# Fitting a nanobody to CCNA_03737

A tryptophan, the only one in its chain, sits on a strand of our target, the UPF0235 protein CCNA_03737 from Caulobacter vibrioides. The site around it takes in neighboring strands, a short helix and a proline-rich tail.

The target: MADGVAVTLVVRLTPRGGRDAAEGWALDADGRLYLKVRVASPPVEGAANAALIAFLAKTLKIPRSAVRLAAGETARLKRLELEGVDPADVARAFGPPN

The starting nanobody: QVQLQESGGGLVQPGGSLRLSCAASGFTVRSRAMSWVRQAPGEGREWVSSIRSRSDRAYYDDSVKGRFTIARDNVKNTLYLLMDSLKSDDTAVYYCTTVGANGNDLVGNVVWGQGTQVTVSS

Folding the sequences together gives this model.
């Protein structure tokens, strides 16, 4: 049976970050958890979003089509849905949330 | 109310073994991904091991692979960390954790236990 439960991940995306990297977890002002990610992409929104999707897919070893931008297309805080991913996969790749 | 309580820590000599327990209430340990994290004095928290929701598939940090085993007891609703071949570098407070109160939703608060001290010393 597929592990097809979608995992929701919130990311704060920083373009022009040098190289693609996750920088750990943080809480927003409302106490909501997010992962800090930087991408080397130019600060053009479509390019930065595509680079984020590619980075997540590569790091989690899932196809790009399994990474869907659900909200925040034009915002730095973005919500993604990850198919075929368990929270344990996220913890292995990025460490457990604080 | 989701709660976690660690136990089983103690003082042990190098090469020794310990079994840590994490008793869960408010959810079933099978239903959520769960992790062990440790913190040595003056250092940040370090991921040790995770186990997938509804599965025995587990992951380990390279520093503990082959020595530590994460496991569930679904009858007792408890997560274990079986630690063998302990080294002084394993000295830390060990925490169990799960992701958020809502299971697979990483946008919620992380649930932590209070921790249990493991000291490996000759």
């Amino acid at each position: 049976m597929a592990d097809g439960v979608a995992v929701t991940l919130v990311v704060r995306l920083t373009p022009r970050g040098g190289r693609d990297a996750a920088e750990g977890w943080a809480l927003d002002a409302d106490g909501r958890l997010y992962l800090k990610v930087r991408v080397a992409s130019p600060p053009v929104e479509g390019a930065a979003n595509a680079a984020l999707i590619a980075f997540l897919a590569k790091t989690l070893k899932i196809p790009r089509s399994a990474v869907r931008l659900a909200a925040g297309e034009t915002a730095r805080l973005k919500r993604l849905e990850l198919e075929g991913v368990d929270p344990a996969d996220v913890a292995r790749a990025f460490g457990p949330p604080n | 109310q989701v709660q976690l309580q660690e136990s089983g820590g103690g003082l042990v000599q190098p090469g020794g073994s310990l079994r840590l327990s994490c008793a869960a209430s408010g959810f079933t340990v099978r239903s959520r991904a769960m992790s062990w994290v440790r913190q040595a004095p003056g250092e940040g928290r370090e991921w040790v091991s995770s186990i997938r929701s509804r599965s025995d598939r587990a992951y380990y940090d390279d520093s503990v692979k082959g020595r530590f085993t994460i496991a569930r007891d679904n009858v007792k609703n408890t997560l274990y960390l079986l630690m063998d071949s302990l080294k002084s570098d394993d000295t830390a407070v060990y925490y169990c954790t799960t992701v958020g109160a809502n299971g697979n939703d990483l946008v919620g608060n992380v649930v932590w236990g209070q921790g249990t001290q493991v000291t490996v010393s000759s």

Numbering runs sequentially along each chain, without an antibody scheme. At the start, the binder's CDR2 meets the target from Asp86 to Arg92, CDR3 reaches the strand around Thr8, and the framework rests against the tail near Pro96. Every structure and change in binding here comes from a computational prediction, not a measurement.

## 1. S35K

The binder's Ser35, in CDR1, just brushes the target's Ala91 and Pro96. Hypothetically, would S35K make binding worse or better?

Far worse, by prediction. The variant finds no reliable placement on the target, so there are no new contacts to read. A long, charged lysine may simply not fit here.

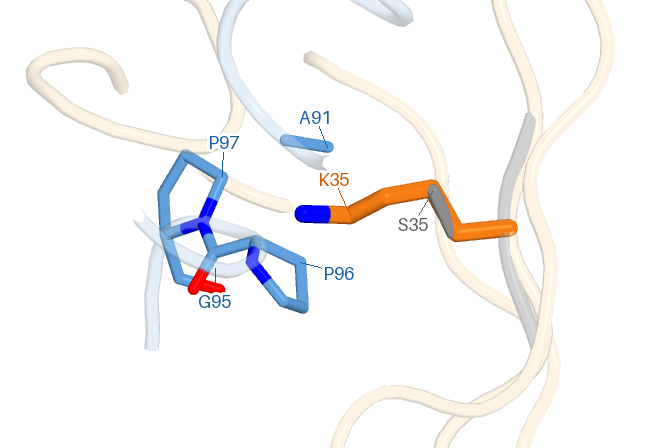
S35K laid onto the earlier pose, with the old side chain gray, the new one orange, and target residues Ala91, Gly95, Pro96 and Pro97 blue. In every panel, a dashed line is a polar contact in that particular model; the text counts only contacts that most of the models share.

## 2. L106Y

In CDR3, Leu106 lies against the target's Val7 and Val90 and pairs its backbone with Thr8. What happens if we go with L106Y?

Predicted binding improves, and this becomes the current lead. Tyr106 gives up the backbone pairing but covers the target's Trp25, Pro87, Val90 and Pro97. A broad ring probably suits this hydrophobic patch, since aromatics pack well with tryptophan and proline.

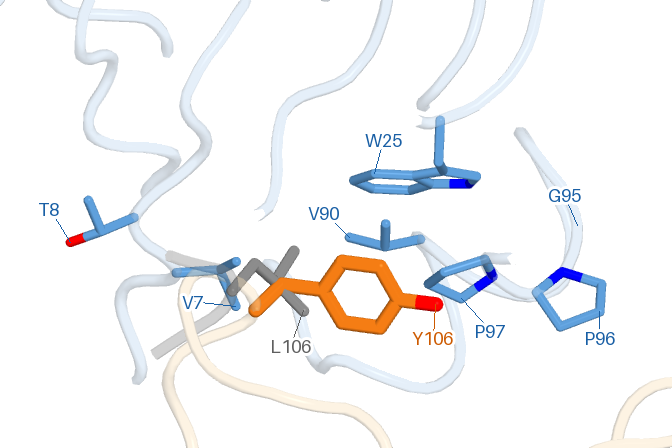
L106Y among target residues including Thr8, Trp25, Val90 and Pro97.

## 3. G103R and N104L

Gly103 and Asn104 of CDR3 both graze the target's Pro87, and the asparagine also skims Ala6 and Val7. Is G103R with N104L enhancing, neutral or detrimental?

Strongly detrimental to computed affinity, so we keep neither. No trustworthy complex emerges. The larger side chains may disturb the loop, but this trial cannot divide the blame.

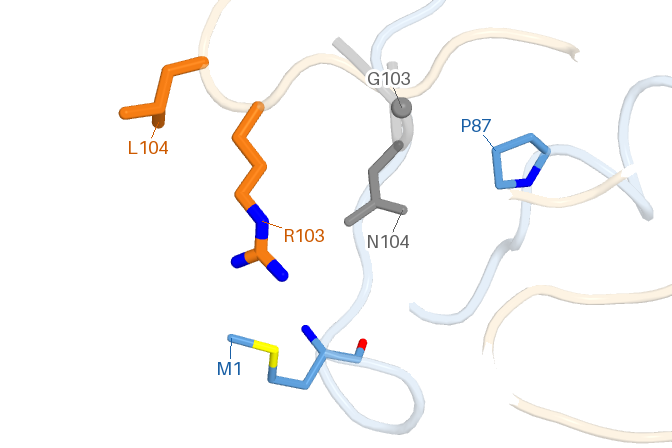
G103R and N104L laid onto the earlier pose, with target Met1 and Pro87.

## 4. Y59V

Tyr59, in CDR2, rests on Ala88, Asp89 and Arg92 of the target's helix and hydrogen-bonds to Asp89. What does Y59V do to the strength of the complex?

It weakens the modelled complex greatly, leaving the binder's position uncertain. Valine cannot make that hydrogen bond and is probably too short to cover the helix.

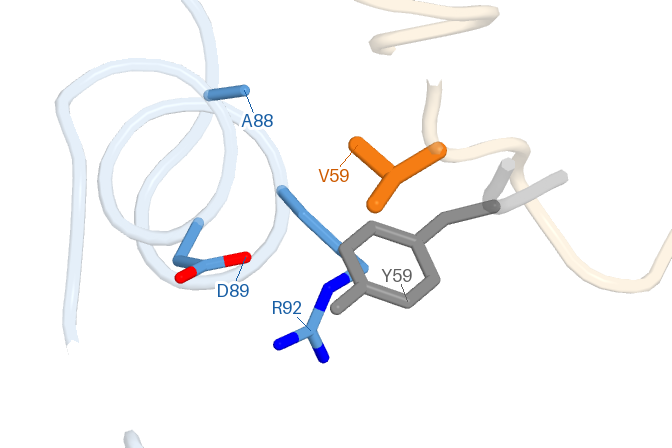
Y59V beside target Ala88, Asp89 and Arg92.

## 5. R52M

Also in CDR2, Arg52 leans on the target's Asp86 and forms a salt bridge with Asp89. Does R52M make this a better binder?

No, the prediction is a far worse one, with no settled pose. Methionine keeps much of the length but none of the charge, which these acidic neighbors seem to need.

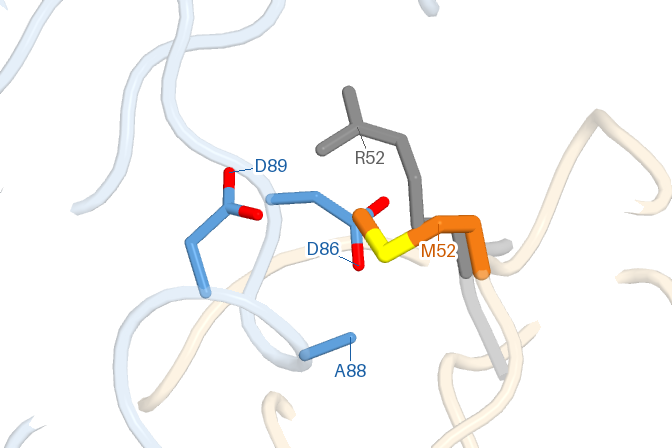
R52M laid onto the earlier pose, near target Asp86, Ala88 and Asp89.

## 6. R52L

Take the same Arg52, between the target's Asp86 and Asp89. How should R52L rank against the current lead?

Far below it in predicted binding. The variant cannot be placed with confidence. Leucine is shaped differently from methionine, so the missing salt bridge is the likelier common cause.

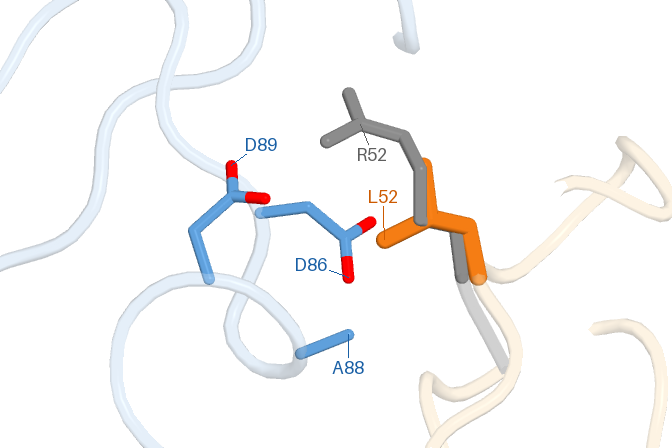
R52L laid onto the earlier pose, near target Asp86, Ala88 and Asp89.

## 7. N104F

Back in CDR3, Asn104 has only glancing contact with the target's Ala6, Val7 and Pro87. Would you expect N104F to bind worse or better?

Much worse, as computed, and without a dependable pose. Such faint contacts do not explain the loss. Perhaps asparagine supports a turn in the loop.

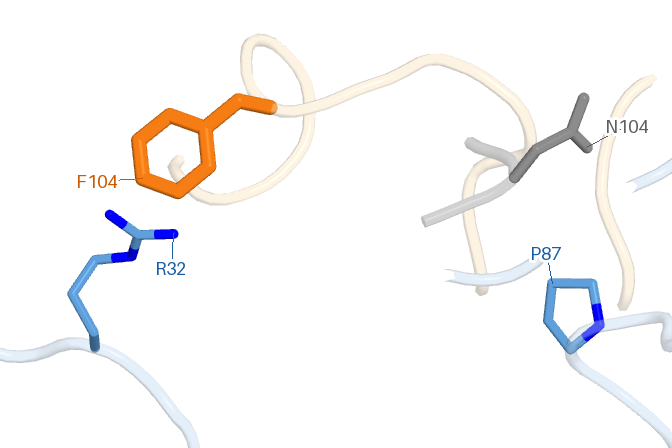
N104F laid onto the earlier pose, with target Arg32 and Pro87.

## 8. N104L

Now that lightly engaged Asn104 becomes leucine, while the binder's Gly103 stays. How would you classify N104L alone: enhancing, neutral or detrimental?

Severely detrimental in the prediction, again with no clear placement. This swap suffices for a loss like that in trial 3, though G103R alone remains untested. The loop seems to prefer a small polar residue here.

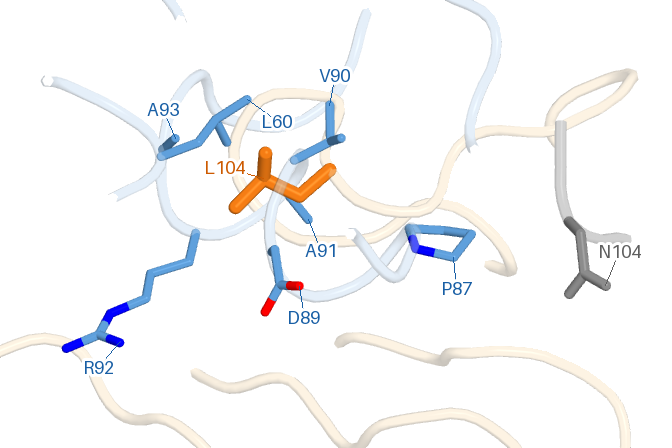
N104L laid onto the earlier pose, with target residues including Pro87, Val90 and Ala91.

## 9. Y59W

The binder's Tyr59 offers its ring to the target's helix and a hydrogen bond to Asp89. What does Y59W do to the strength of the complex?

Predicted strength falls sharply, and no convincing arrangement remains. An aromatic ring is apparently not enough: tryptophan is bulkier and holds its hydrogen-bond donor elsewhere.

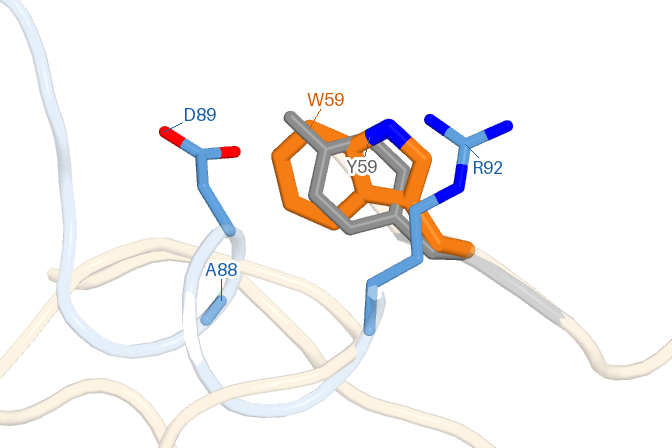
Y59W laid onto the earlier pose, beside target Ala88, Asp89 and Arg92.

## 10. S35F

In the current lead, Ser35 of CDR1 only just reaches the target's Ala91. Does S35F give us a better binder?

No, a far worse one in the model. Phe35 does press on the target's Pro87, Ala88 and Ala91, but the binder's Trp47 loses its contact with Ala91. Taken with lysine, this suggests that large side chains crowd the spot.

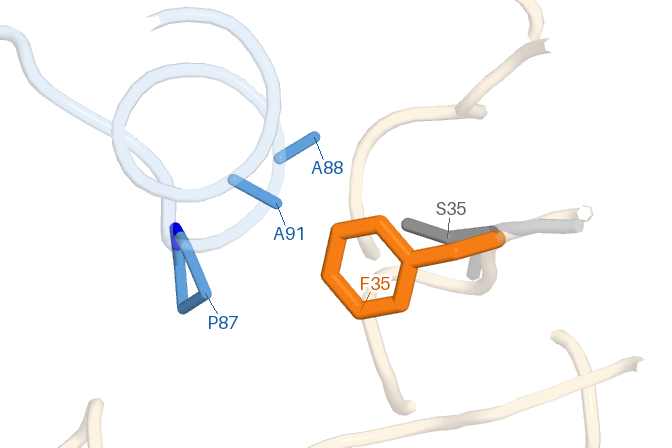
S35F beside target Pro87, Ala88 and Ala91.

## 11. Y106R

Tyr106 of CDR3 covers the target's Trp25, Pro87, Val90 and Pro97. Where should Y106R rank against the current lead?

Below it in computed binding. Arg106 lies against the target's Thr8 instead, while the binder's Val107 takes up Trp25 and Val90 and pairs its backbone with Thr8. A small valine probably makes only a partial substitute for a ring on that patch.

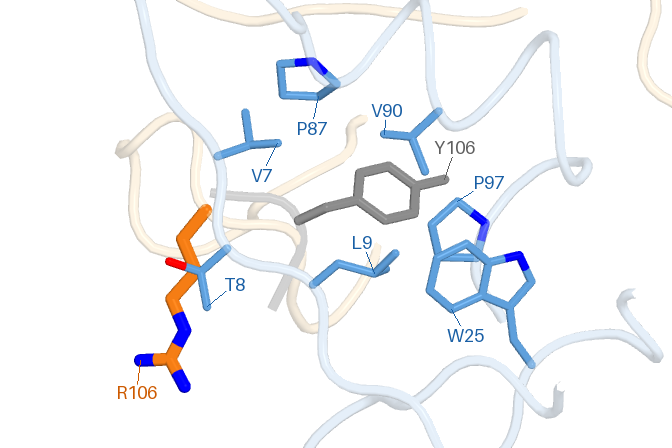
Y106R among target residues including Thr8, Trp25, Val90 and Pro97.

## 12. D105Y

Next door in CDR3, Asp105 scarcely meets the target's Thr8. Hypothetically, would D105Y make binding worse or better?

Better, by prediction, and it joins L106Y in the current lead. The pose shifts, and Tyr105 settles among the target's Val7, Leu9, Trp25, Leu33, Pro87, Val90 and Pro97. It hydrogen-bonds to the backbone of Pro87, and both it and the binder's Gly103 pair backbones with the target's Thr8.

The binder's Tyr106 leaves the target's Trp25 and Val90 for Arg32. The likely gain is that a tyrosine at 105 can fill the patch and pair with the strand at once.

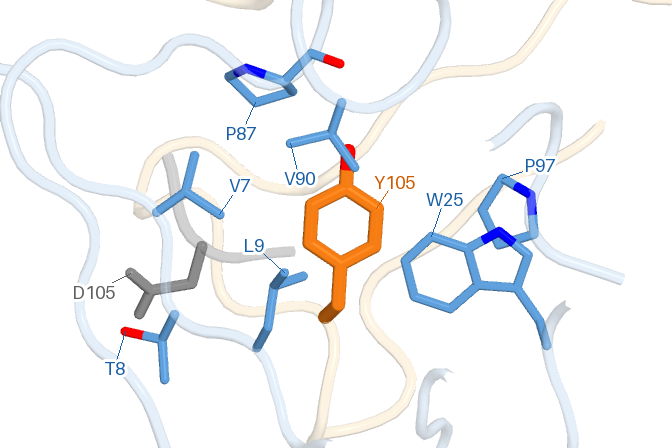
D105Y with the old binder laid onto the new pose, among target residues including Thr8, Trp25 and Pro87.

## 13. Y59E

In CDR2, Tyr59 still lies along the target's Ala88, Asp89 and Arg92. What happens to binding with Y59E?

It is predicted to get much weaker, with no reliable pose. Glutamate could in principle pair with the target's Arg92, but it gives up the ring and may repel Asp89. All three replacements point to a need for tyrosine's shape and hydroxyl together.

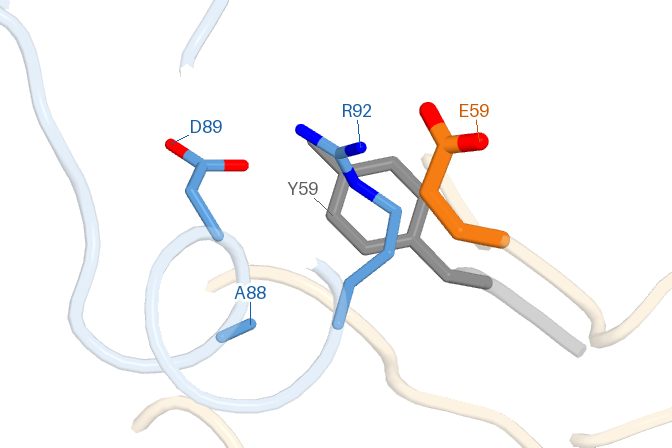
Y59E beside target Ala88, Asp89 and Arg92.

## 14. Y106Q

The binder's Tyr106 now touches the target's Val10 and Arg32 and hydrogen-bonds to Asp28. Would you call Y106Q enhancing, neutral or detrimental?

Enhancing for modelled affinity, so glutamine goes into the current lead. Gln106 merely grazes the target's Leu33, which the binder's Tyr105 stops packing against. These contacts do not explain the gain, though a ring at 106 is presumably dispensable once its neighbor fills the patch.

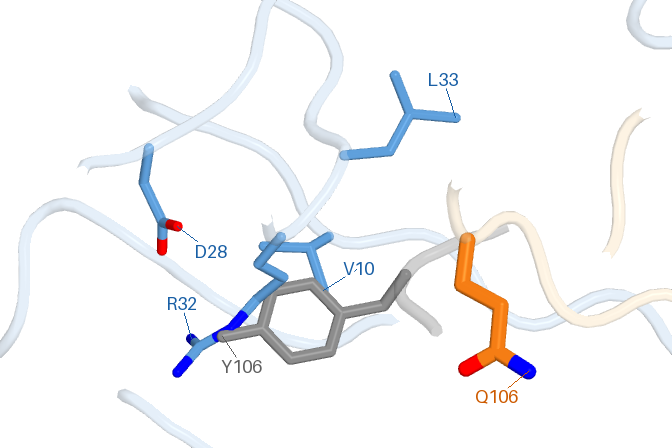
Y106Q near target Val10, Asp28, Arg32 and Leu33.

## 15. Y105M

Tyr105 of CDR3 occupies the patch around the target's Trp25 and bonds to the backbones of Thr8 and Pro87. What does Y105M do to the strength of the complex?

It greatly weakens the predicted complex. Met105 keeps the target's Val7, Trp25 and Pro97 and the Thr8 pairing, but loses Leu9, Val90 and Pro87, hydrogen bond included. A slender, flexible chain apparently leaves the patch underfilled.

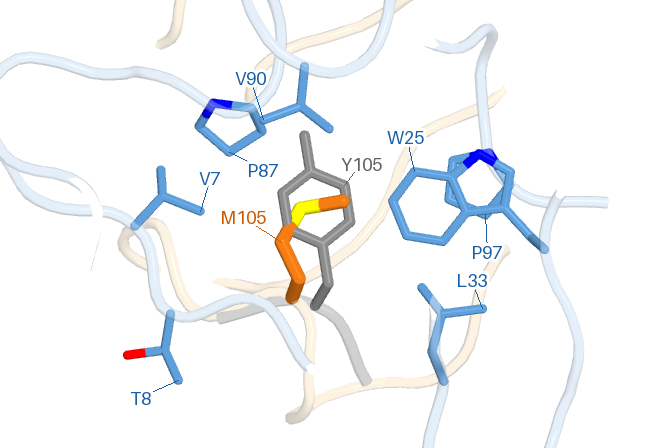
Y105M among target residues including Val7, Thr8, Trp25 and Pro97.

## 16. R52Y

The binder's Arg52 now forms salt bridges with the target's Asp3 and Asp89 and rests on Asp86 and Ala88. Does R52Y make a better binder?

No, a much worse one is predicted, and its placement is unresolved. Tyrosine can donate a hydrogen bond, but like methionine and leucine it lacks the positive charge that seems to matter here.

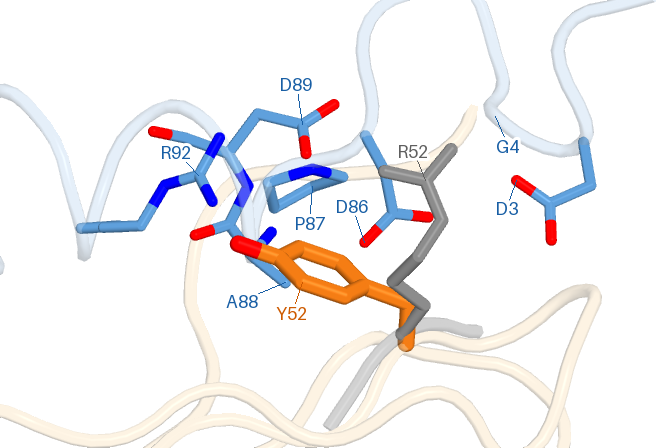
R52Y laid onto the earlier pose, near target residues including Asp3, Asp86 and Asp89.

## 17. Y105F

Consider the binder's Tyr105 again, lying against the target's Trp25 and bonded to the backbone of Pro87. Y105F removes only the hydroxyl. How should it rank against the current lead?

Far below it in computed binding. Phe105 retains most of the packing but loses the target's Leu9, the bond to Pro87 and the Thr8 pairing. The binder's Trp112 also comes off the target's Pro96. The hydroxyl probably holds the ring, and with it the loop, in register.

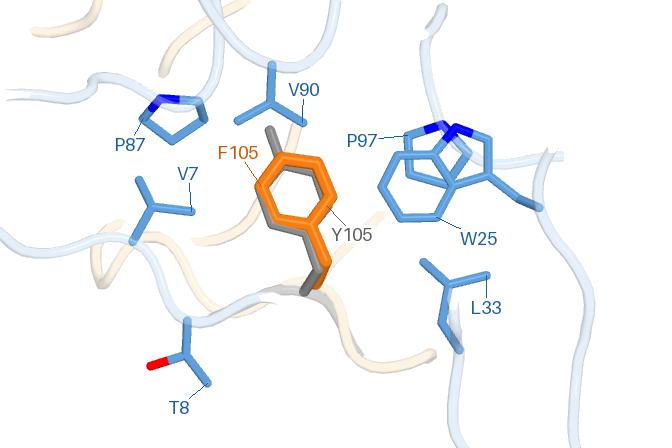
Y105F among target residues including Thr8, Trp25, Pro87 and Val90.

## 18. N102D and V107L

In CDR3, Asn102 skims the target's Ala6, and Val107 sits against the target's Leu27. What happens if we go with both N102D and V107L?

Predicted binding improves, and both swaps are kept. Asp102 and Leu107 have the same partners as before, while the binder's Trp47 loses contact with the target's Pro96. The contacts offer no clear reason, and neither swap can be credited alone.

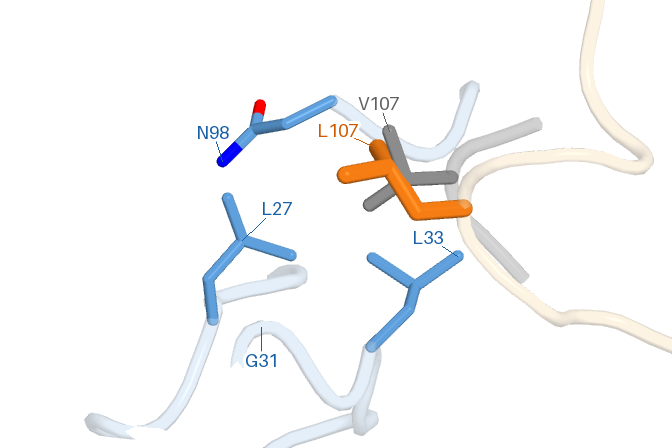
V107L near target Leu27, Gly31, Leu33 and Asn98.

## What does this target want?

The best design overall carries N102D, D105Y, L106Q and V107L. It is predicted to bind far better than the start, with a confidently modelled interface.

Its sequence: QVQLQESGGGLVQPGGSLRLSCAASGFTVRSRAMSWVRQAPGEGREWVSSIRSRSDRAYYDDSVKGRFTIARDNVKNTLYLLMDSLKSDDTAVYYCTTVGADGNYQLGNVVWGQGTQVTVSS

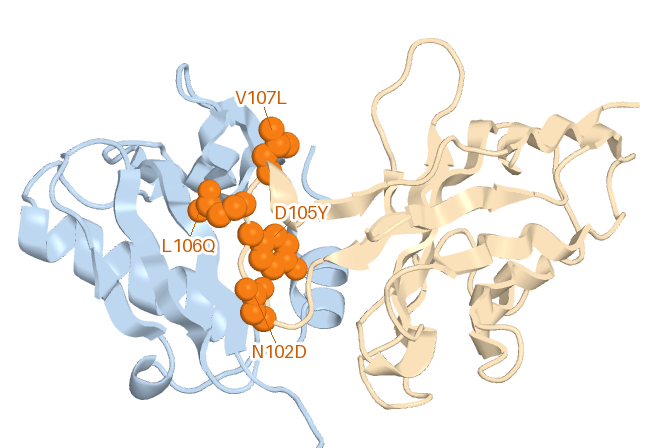
The whole final complex, with the target pale blue, the binder pale orange and side chains that differ from the start as orange spheres.

The predictions favor a tyrosine at binder position 105, with its ring in the hydrophobic patch around the target's Trp25, its hydroxyl on the backbone of Pro87 and its own backbone paired with Thr8. Neither methionine nor phenylalanine substitutes. In CDR2, they favor the positive Arg52 among the target's aspartates and Tyr59 along the helix, both engaging the target's Asp89.

Around these anchors, they favor glutamine over tyrosine at binder position 106 once the patch is filled, and Asp102 with Leu107 as a pair. They weigh against bulk at 35, large hydrophobic residues at 104, uncharged replacements at 52 and trading away the tyrosine at 59. Notice the binder's Ser35 and Asn104 in particular: a residue that hardly touches the target is not necessarily free to change.